The target was a DUF3144 domain-containing protein from Asticcacaulis, possibly a single domain of it: MAELTDHRFNELMIEHIELANGHLKEANAGQAGAALMHAAARFNAFVSSTQFVGGRVMLQSKDAHIDHYVNLYRQYLEGHYEEYAQNFAEYGRPNLGIPK

The starting binder was this nanobody, numbered sequentially along the chain rather than by an antibody scheme: QVKLEESGGGLVQAGGSLRLSCAASERRVAYGTMAWFRQAPGAEREFVAVIRGDGGSTYYADSVKGRFTISRDNAKVTVYLQMNNLKREDTAVYFCAVWAFQGGSRSPDKYNYWGQGTQVTVSS

Predicted complex (target, then binder):
Amino acid sequence: MAELTDHRFNELMIEHIELANGHLKEANAGQAGAALMHAAARFNAFVSSTQFVGGRVMLQSKDAHIDHYVNLYRQYLEGHYEEYAQNFAEYGRPNLGIPK
Amino acid sequence: QVKLEESGGGLVQAGGSLRLSCAASERRVAYGTMAWFRQAPGAEREFVAVIRGDGGSTYYADSVKGRFTISRDNAKVTVYLQMNNLKREDTAVYFCAVWAFQGGSRSPDKYNYWGQGTQVTVSS
Repeated sequence: MAELTDHRFNELMIEHIELANGHLKEANAGQAGAALMHAAARFNAFVSSTQFVGGRVMLQSKDAHIDHYVNLYRQYLEGHYEEYAQNFAEYGRPNLGIPK
Repeated sequence: QVKLEESGGGLVQAGGSLRLSCAASERRVAYGTMAWFRQAPGAEREFVAVIRGDGGSTYYADSVKGRFTISRDNAKVTVYLQMNNLKREDTAVYFCAVWAFQGGSRSPDKYNYWGQGTQVTVSS
């Protein structure tokens, strides 16, 4: 089974962003971001569960799987965070209901 | 499957006005950053205006400041460009674009979705 291209992976990621953008009509940006994080955690637990024959062995691997997802999220967040910081003036300051 | 469709282009005399519209086919792009670009024959696509998803902050190319106004209607998922006091150098194909991320950019390569363009021709 072929892996996704980088282009196709970006398209999937963008669809999640667009859904979160739509939530801004009723939620502040922090709430929309928290909902995305919670959904990712839920789906990744499902993904991990597909790799085991039973719950006991899944629990034995818990820390390794959690560390994997946390490290991956850190890597993604660092890259995007730096992009916004480096382009701060051009990208503008969003006023999307974020509490100070 | 997001489609952007521009309308409102045409032939107009110098000093005249036109209003361009661009409607998106999907509501999921309604809060994205929306922009207009233009391309004259033989030229590169150039930035015209952007309206950010932050409730409407805007930014314009120097060549159009004071004459063009970008606006949006999120309920209709539509971006507009009011073009006043048109000049011959404004003749171009005008493209609307949407960037999924929050922010704004003058660079065409940042934008995820593009319309097919609408021709604006300003006669002397």

All the structures and changes in binding described here were predicted by computation, and none was measured.

## Step 1: G104L

We began with G104L, in the binder's CDR3 loop, where the glycine made a backbone-to-backbone hydrogen bond with the target's Y91. Predicted affinity was essentially unchanged, and the starting design remained the parent sequence, the one on which the next substitution was made. Leucine kept the hydrogen bond and added no contact. A bond between main-chain atoms can survive a change of side chain, provided the loop holds its shape.

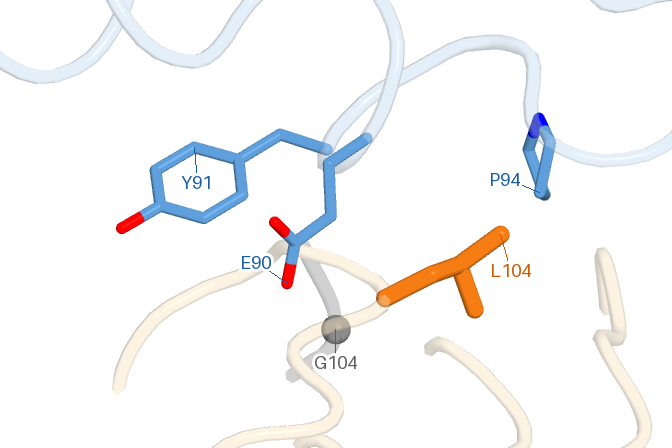
G104L near the target's E90, Y91 and P94, with the old side chain in gray, the new one in orange and target residues in blue. Dashes in these pictures mark polar contacts in a single prediction; the text counts only contacts that most of the models share.

## Step 2: D54V

In CDR2, D54V replaced an aspartate that lay against N95, in a loop of the target. The variant ranked about level with the parent sequence and was not kept. Valine rested instead on L24, in a target helix. That is a reasonable hydrophobic pairing, but it may only have made up for the contact it replaced.

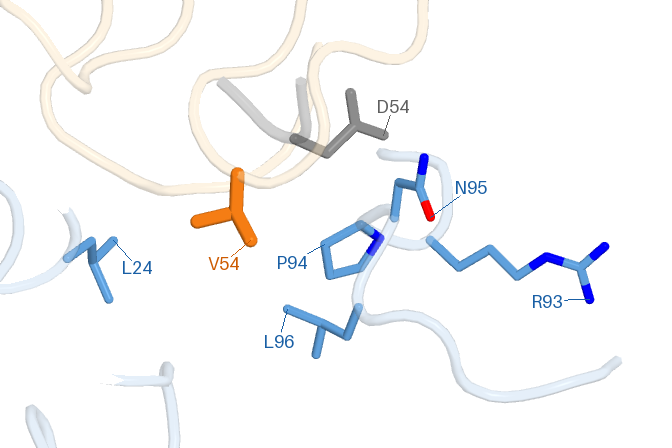
D54V with the target's L24, R93, P94, N95 and L96.

## Step 3: G104Y

G104Y put a large aromatic side chain on the glycine whose backbone bonded to the target's Y91. This was predicted to be tolerated, with no gain to carry forward. The tyrosine lay along the target's R93 and P94, while the backbone hydrogen bond was no longer seen. Rings often sit well against arginine and proline, so one interaction had perhaps been traded for another of similar worth.

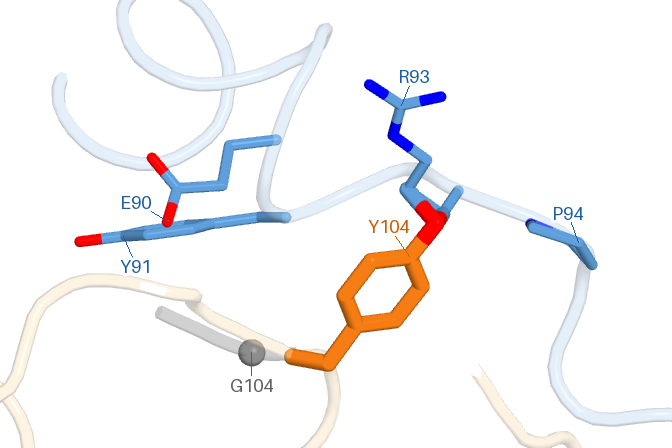
G104Y beside target residues E90, Y91, R93 and P94.

## Step 4: F101W

The binder's F101, in CDR3, nestled against M13 and I17, one helical turn apart on the target, and F101W enlarged its ring. The substitution was expected to reduce affinity and was dropped. The complex could not be modelled with confidence, so there were no new contacts to read. Possibly this hydrophobic patch fitted a phenyl ring but could not accommodate the wider indole, with its polar NH.

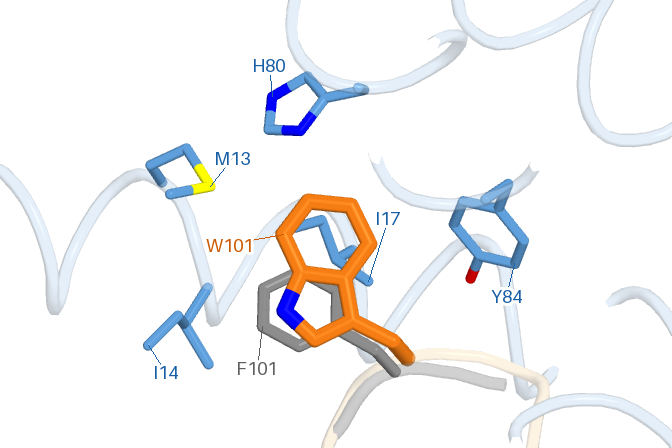
F101W and the target's M13, I14, I17, H80 and Y84.

## Step 5: W99N

W99N exchanged the CDR3 tryptophan that leaned on the target's Y91 for a small polar residue. It ranked worse, and the parent sequence kept its tryptophan. No reliable binding arrangement emerged. The likely cost was the loss of a broad aromatic surface against the tyrosine, which a short amide could hardly replace.

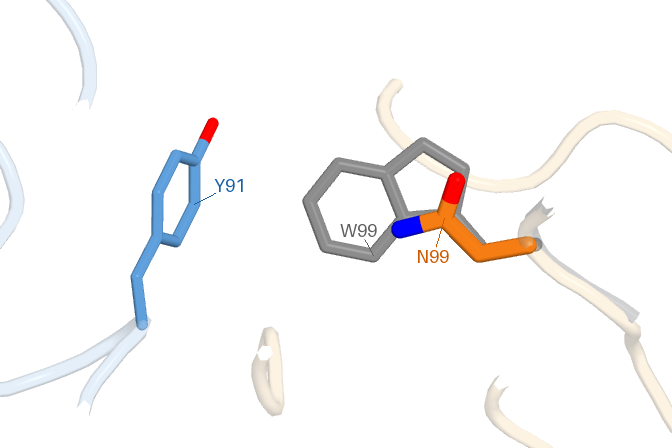
W99N shown with Y91 of the target.

## Step 6: D54F

With D54F, the CDR2 aspartate next to the target's N95 became a phenylalanine. The score did not meaningfully separate it from the parent sequence, which stayed in place. Like valine, the ring settled against the target's L24. Two hydrophobic residues of quite different size had now found the same partner without benefit, suggesting that reaching L24 from here was worth about as much as the original contact.

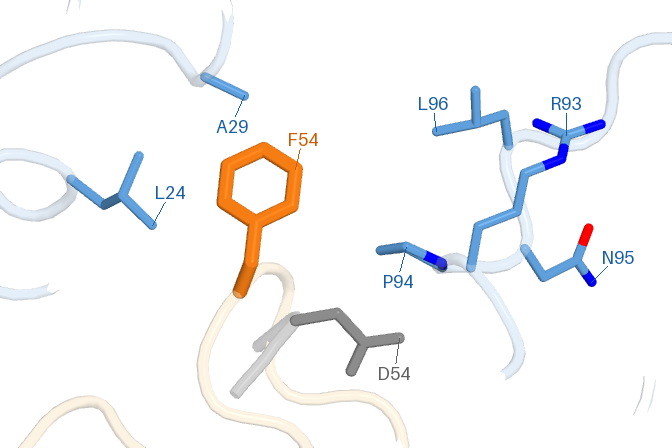
D54F among target residues L24, A29, R93, P94, N95 and L96.

## Step 7: A100Q

A100Q lengthened a CDR3 residue that sat against the target's E18 and hydrogen-bonded through its backbone to N21. Predicted affinity was lower, so the alanine stayed. The model gave no trustworthy placement for this variant. My inference is that a methyl group let the loop lie close to the target helix, and that glutamine needed more room than this approach allowed.

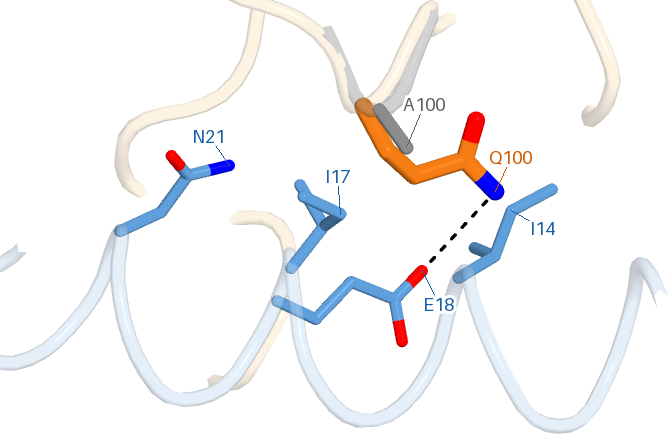
A100Q facing the target's I14, I17, E18 and N21.

## Step 8: W99I

W99I put a branched aliphatic side chain in place of the tryptophan resting on the target's Y91. The result was inferior by the score and was set aside. As with asparagine, the docking was too uncertain to interpret. Since a polar and a hydrophobic replacement had both fared poorly, hydrophobicity alone seemed insufficient. The size or flatness of tryptophan probably mattered, whether for meeting Y91 or for supporting CDR3 itself.

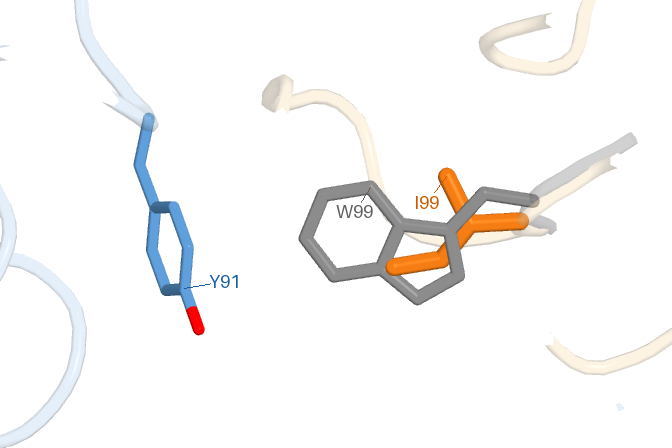
W99I alongside the target's Y91.

## Step 9: G104E

G104E introduced a negative charge at the glycine paired with the backbone of the target's Y91. Its predicted effect on affinity was neutral, and it was not adopted. Yet the glutamate preserved the backbone bond, lay against the target's R93 and formed a salt bridge with it. An exposed salt bridge often does little more than repay the cost of shedding water and ordering two flexible side chains. With leucine, tyrosine and glutamate all tolerated, this position appeared to have space to spare and little preference.

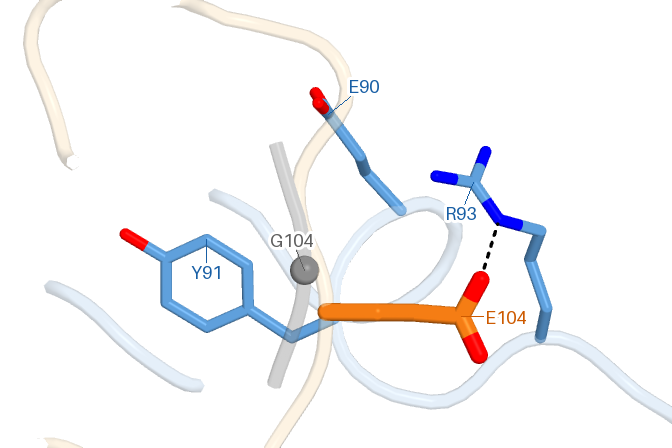
G104E with E90, Y91 and R93 of the target.

## Step 10: Y113F

The binder's Y113, near the end of CDR3, both touched the target's E18 and hydrogen-bonded to it. Y113F removed just the hydroxyl group. This was predicted to be damaging, and the tyrosine was retained. Although no dependable structure was available for the variant, so small a chemical difference pointed to the hydroxyl, probably as a donor to the glutamate's carboxylate. A bare ring could not play that part.

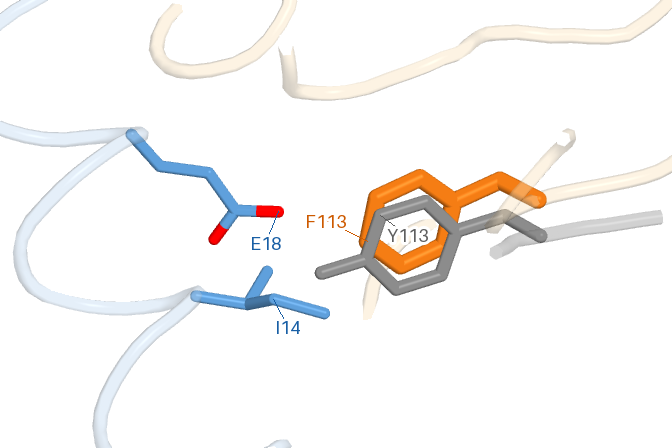
Y113F near the target's I14 and E18.

## Step 11: G103E

G103E added an acidic side chain to a CDR3 glycine that only grazed the target's Y91. It ranked worse than the parent sequence and went no further. The prediction did not settle on a credible complex. A glycine with little contact can still matter, because it fits tight spaces and adopts backbone angles that other residues resist, and either could have applied here.

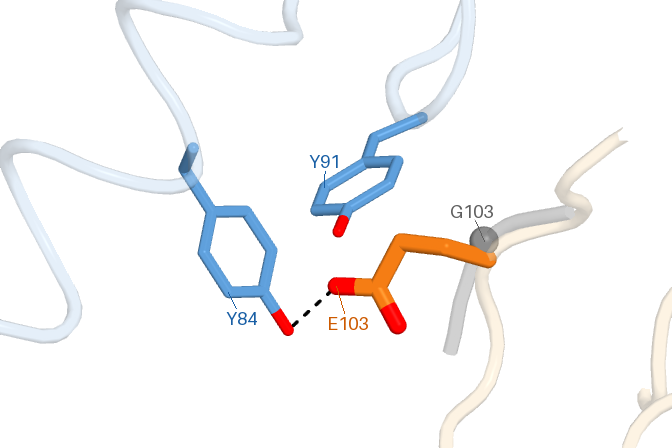
G103E with target residues Y84 and Y91.

## Step 12: G32I

In CDR1, G32I placed a bulky, branched residue where glycine had made only glancing contact with the target's N21. The substitution was expected to reduce affinity, leaving the starting design still the parent sequence. Its binding geometry could not be established. N21 already hydrogen-bonded to the binder's A100 and Q102 and touched its Y31, so isoleucine may have crowded a busy polar site or distorted CDR1.

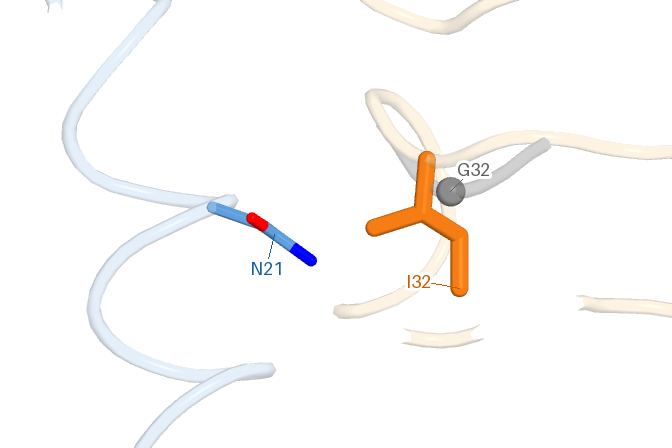
G32I next to N21 of the target.

## Step 13: N112H

N112H altered a CDR3 asparagine that scarcely reached the target's I14. Predicted affinity was higher, and this variant became the parent sequence. The histidine now sat firmly against I14, on the same helix that the binder's F101 and Y113 engaged. Its flat ring probably covered hydrophobic surface that the shorter amide had left open, while remaining polar enough to face water.

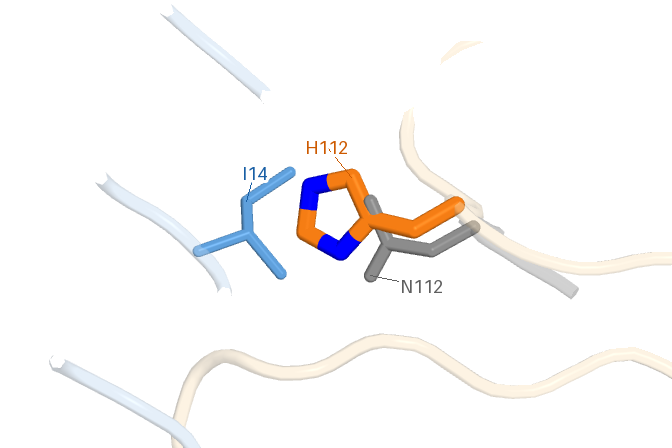
N112H and the target's I14.

## Step 14: R106K

Working from the H112 design, R106K swapped one basic residue for another at a CDR3 position whose backbone hydrogen-bonded to the target's E90. It was predicted to be tolerated but no better, so arginine stayed. Lysine maintained the bond, as one would expect of a main-chain interaction. Elsewhere, the binder's D54 gained a hydrogen bond to the backbone of the target's N95, without any evident benefit to the ranking.

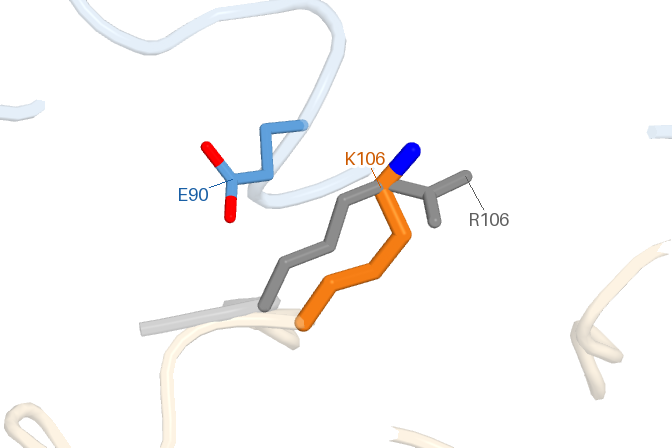
R106K beside the target's E90.

## Step 15: H112A

H112A cut the histidine lying against the target's I14 back to a methyl group. The variant was far inferior by the score, and histidine was kept. There was no convincing model of the complex to inspect. Taken with the asparagine result, however, this suggested that position 112 needed a side chain large enough to cover I14, which neither smaller residue was likely to do.

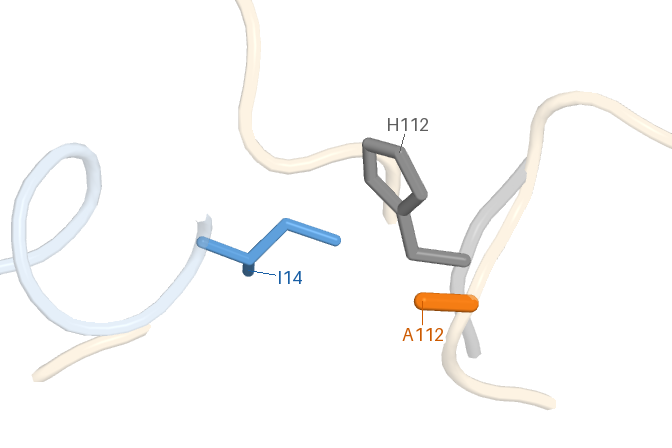
H112A shown with I14 of the target.

## Step 16: S105N

S105N replaced the CDR3 serine that hydrogen-bonded to the target's E90. Predicted affinity hardly moved, and the parent sequence was left as it was. Asparagine gave up that bond and leaned on the target's Y91, while the binder's R106 came to rest against E90. The binder's K110 also lost a salt bridge it had made with the target's E83. These gains and losses may have roughly cancelled.

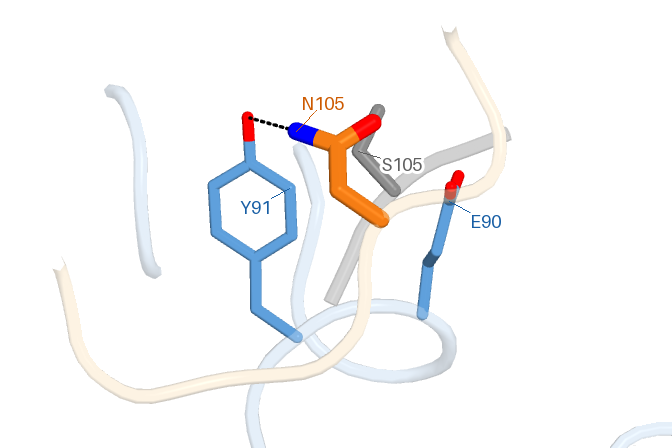
S105N with the target's E90 and Y91.

## Step 17: R52M

R52M changed a CDR2 arginine. In the starting model it had hydrogen-bonded to the backbone of the target's E90 and Y91, but in the parent sequence it merely brushed Y91 and G92. The substitution was expected to enhance affinity greatly, and the design carrying R52M/N112H became the parent sequence.

Methionine lay against the target's P94. The binder's D54 also made contact with that proline and gained a hydrogen bond to the backbone of N95. A flexible, nonpolar side chain probably suited the proline ring better than a charged group with no good partner, and may have let CDR2 settle against the target loop. The D54 bond was unlikely to explain the gain alone, since it had also appeared with R106K to no effect.

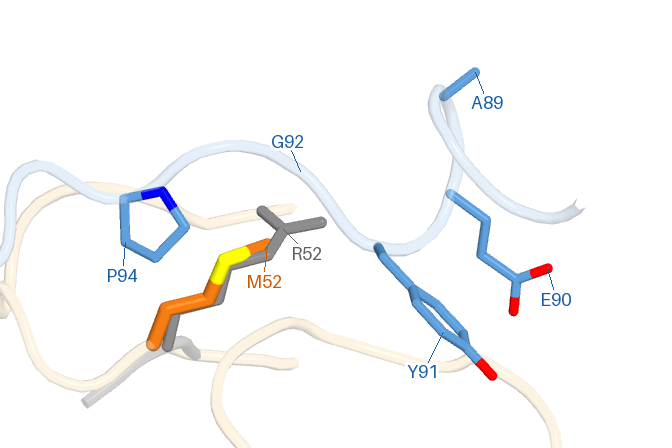
R52M among target residues A89, E90, Y91, G92 and P94.

## Step 18: G103L

G103L put a hydrophobic side chain on the CDR3 glycine that lightly touched the target's Y91. It ranked far worse than the parent sequence and was discarded.

Leucine did lodge against the target's Y84 and Y91, and other contacts appeared, from the binder's R28 to E15, M52 to R93 and Y59 to G92. But the binder's Q102 lost both its backbone hydrogen bond to Y84 and its contact with L96, and Y59 lost its bond to the backbone of E90. Making room for leucine seemed to have shifted the interface at the expense of better interactions. Glutamate had also been damaging here, so the trouble probably lay in adding bulk or losing glycine's flexibility, whatever the side chain's polarity.

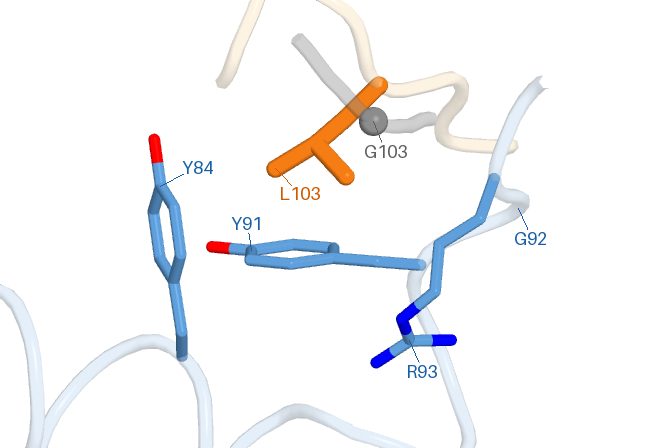
G103L with the target's Y84, Y91, G92 and R93.

## The resulting design

The best design overall carried R52M/N112H and ranked far better than the start, with an interface modelled at moderate confidence. Its sequence was: QVKLEESGGGLVQAGGSLRLSCAASERRVAYGTMAWFRQAPGAEREFVAVIMGDGGSTYYADSVKGRFTISRDNAKVTVYLQMNNLKREDTAVYFCAVWAFQGGSRSPDKYHYWGQGTQVTVSS

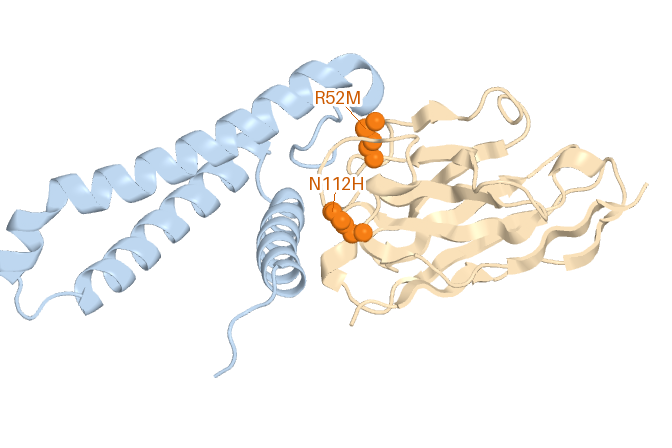
The whole final complex, with the target in pale blue, the binder in pale orange and the side chains that differ from the start as orange spheres.

## What the predictions favored

Along the target helix bearing M13 to N21, the predictions favored a close fit from CDR3: phenylalanine at 101 against M13 and I17, a histidine ring at 112 over I14, a small residue at 100, and a tyrosine hydroxyl at 113 for E18. The binder's R28 also formed a salt bridge with E18, and its Q102 bonded to N21 and Y84, though neither was varied.

Around the target's Y91 and the loop beyond it, they favored tryptophan at 99 for the tyrosine and nonpolar methionine at 52 for P94. Binder positions 54, 104, 105 and 106 accepted the substitutions tried, but new contacts there, even a salt bridge, brought no predicted advantage.

The changes to avoid were adding bulk at G32, A100, F101 or G103, shrinking W99 or H112, and removing the hydroxyl of Y113. The predicted gains came from covering the target's I14 and P94 with side chains that fitted while leaving the core contacts intact.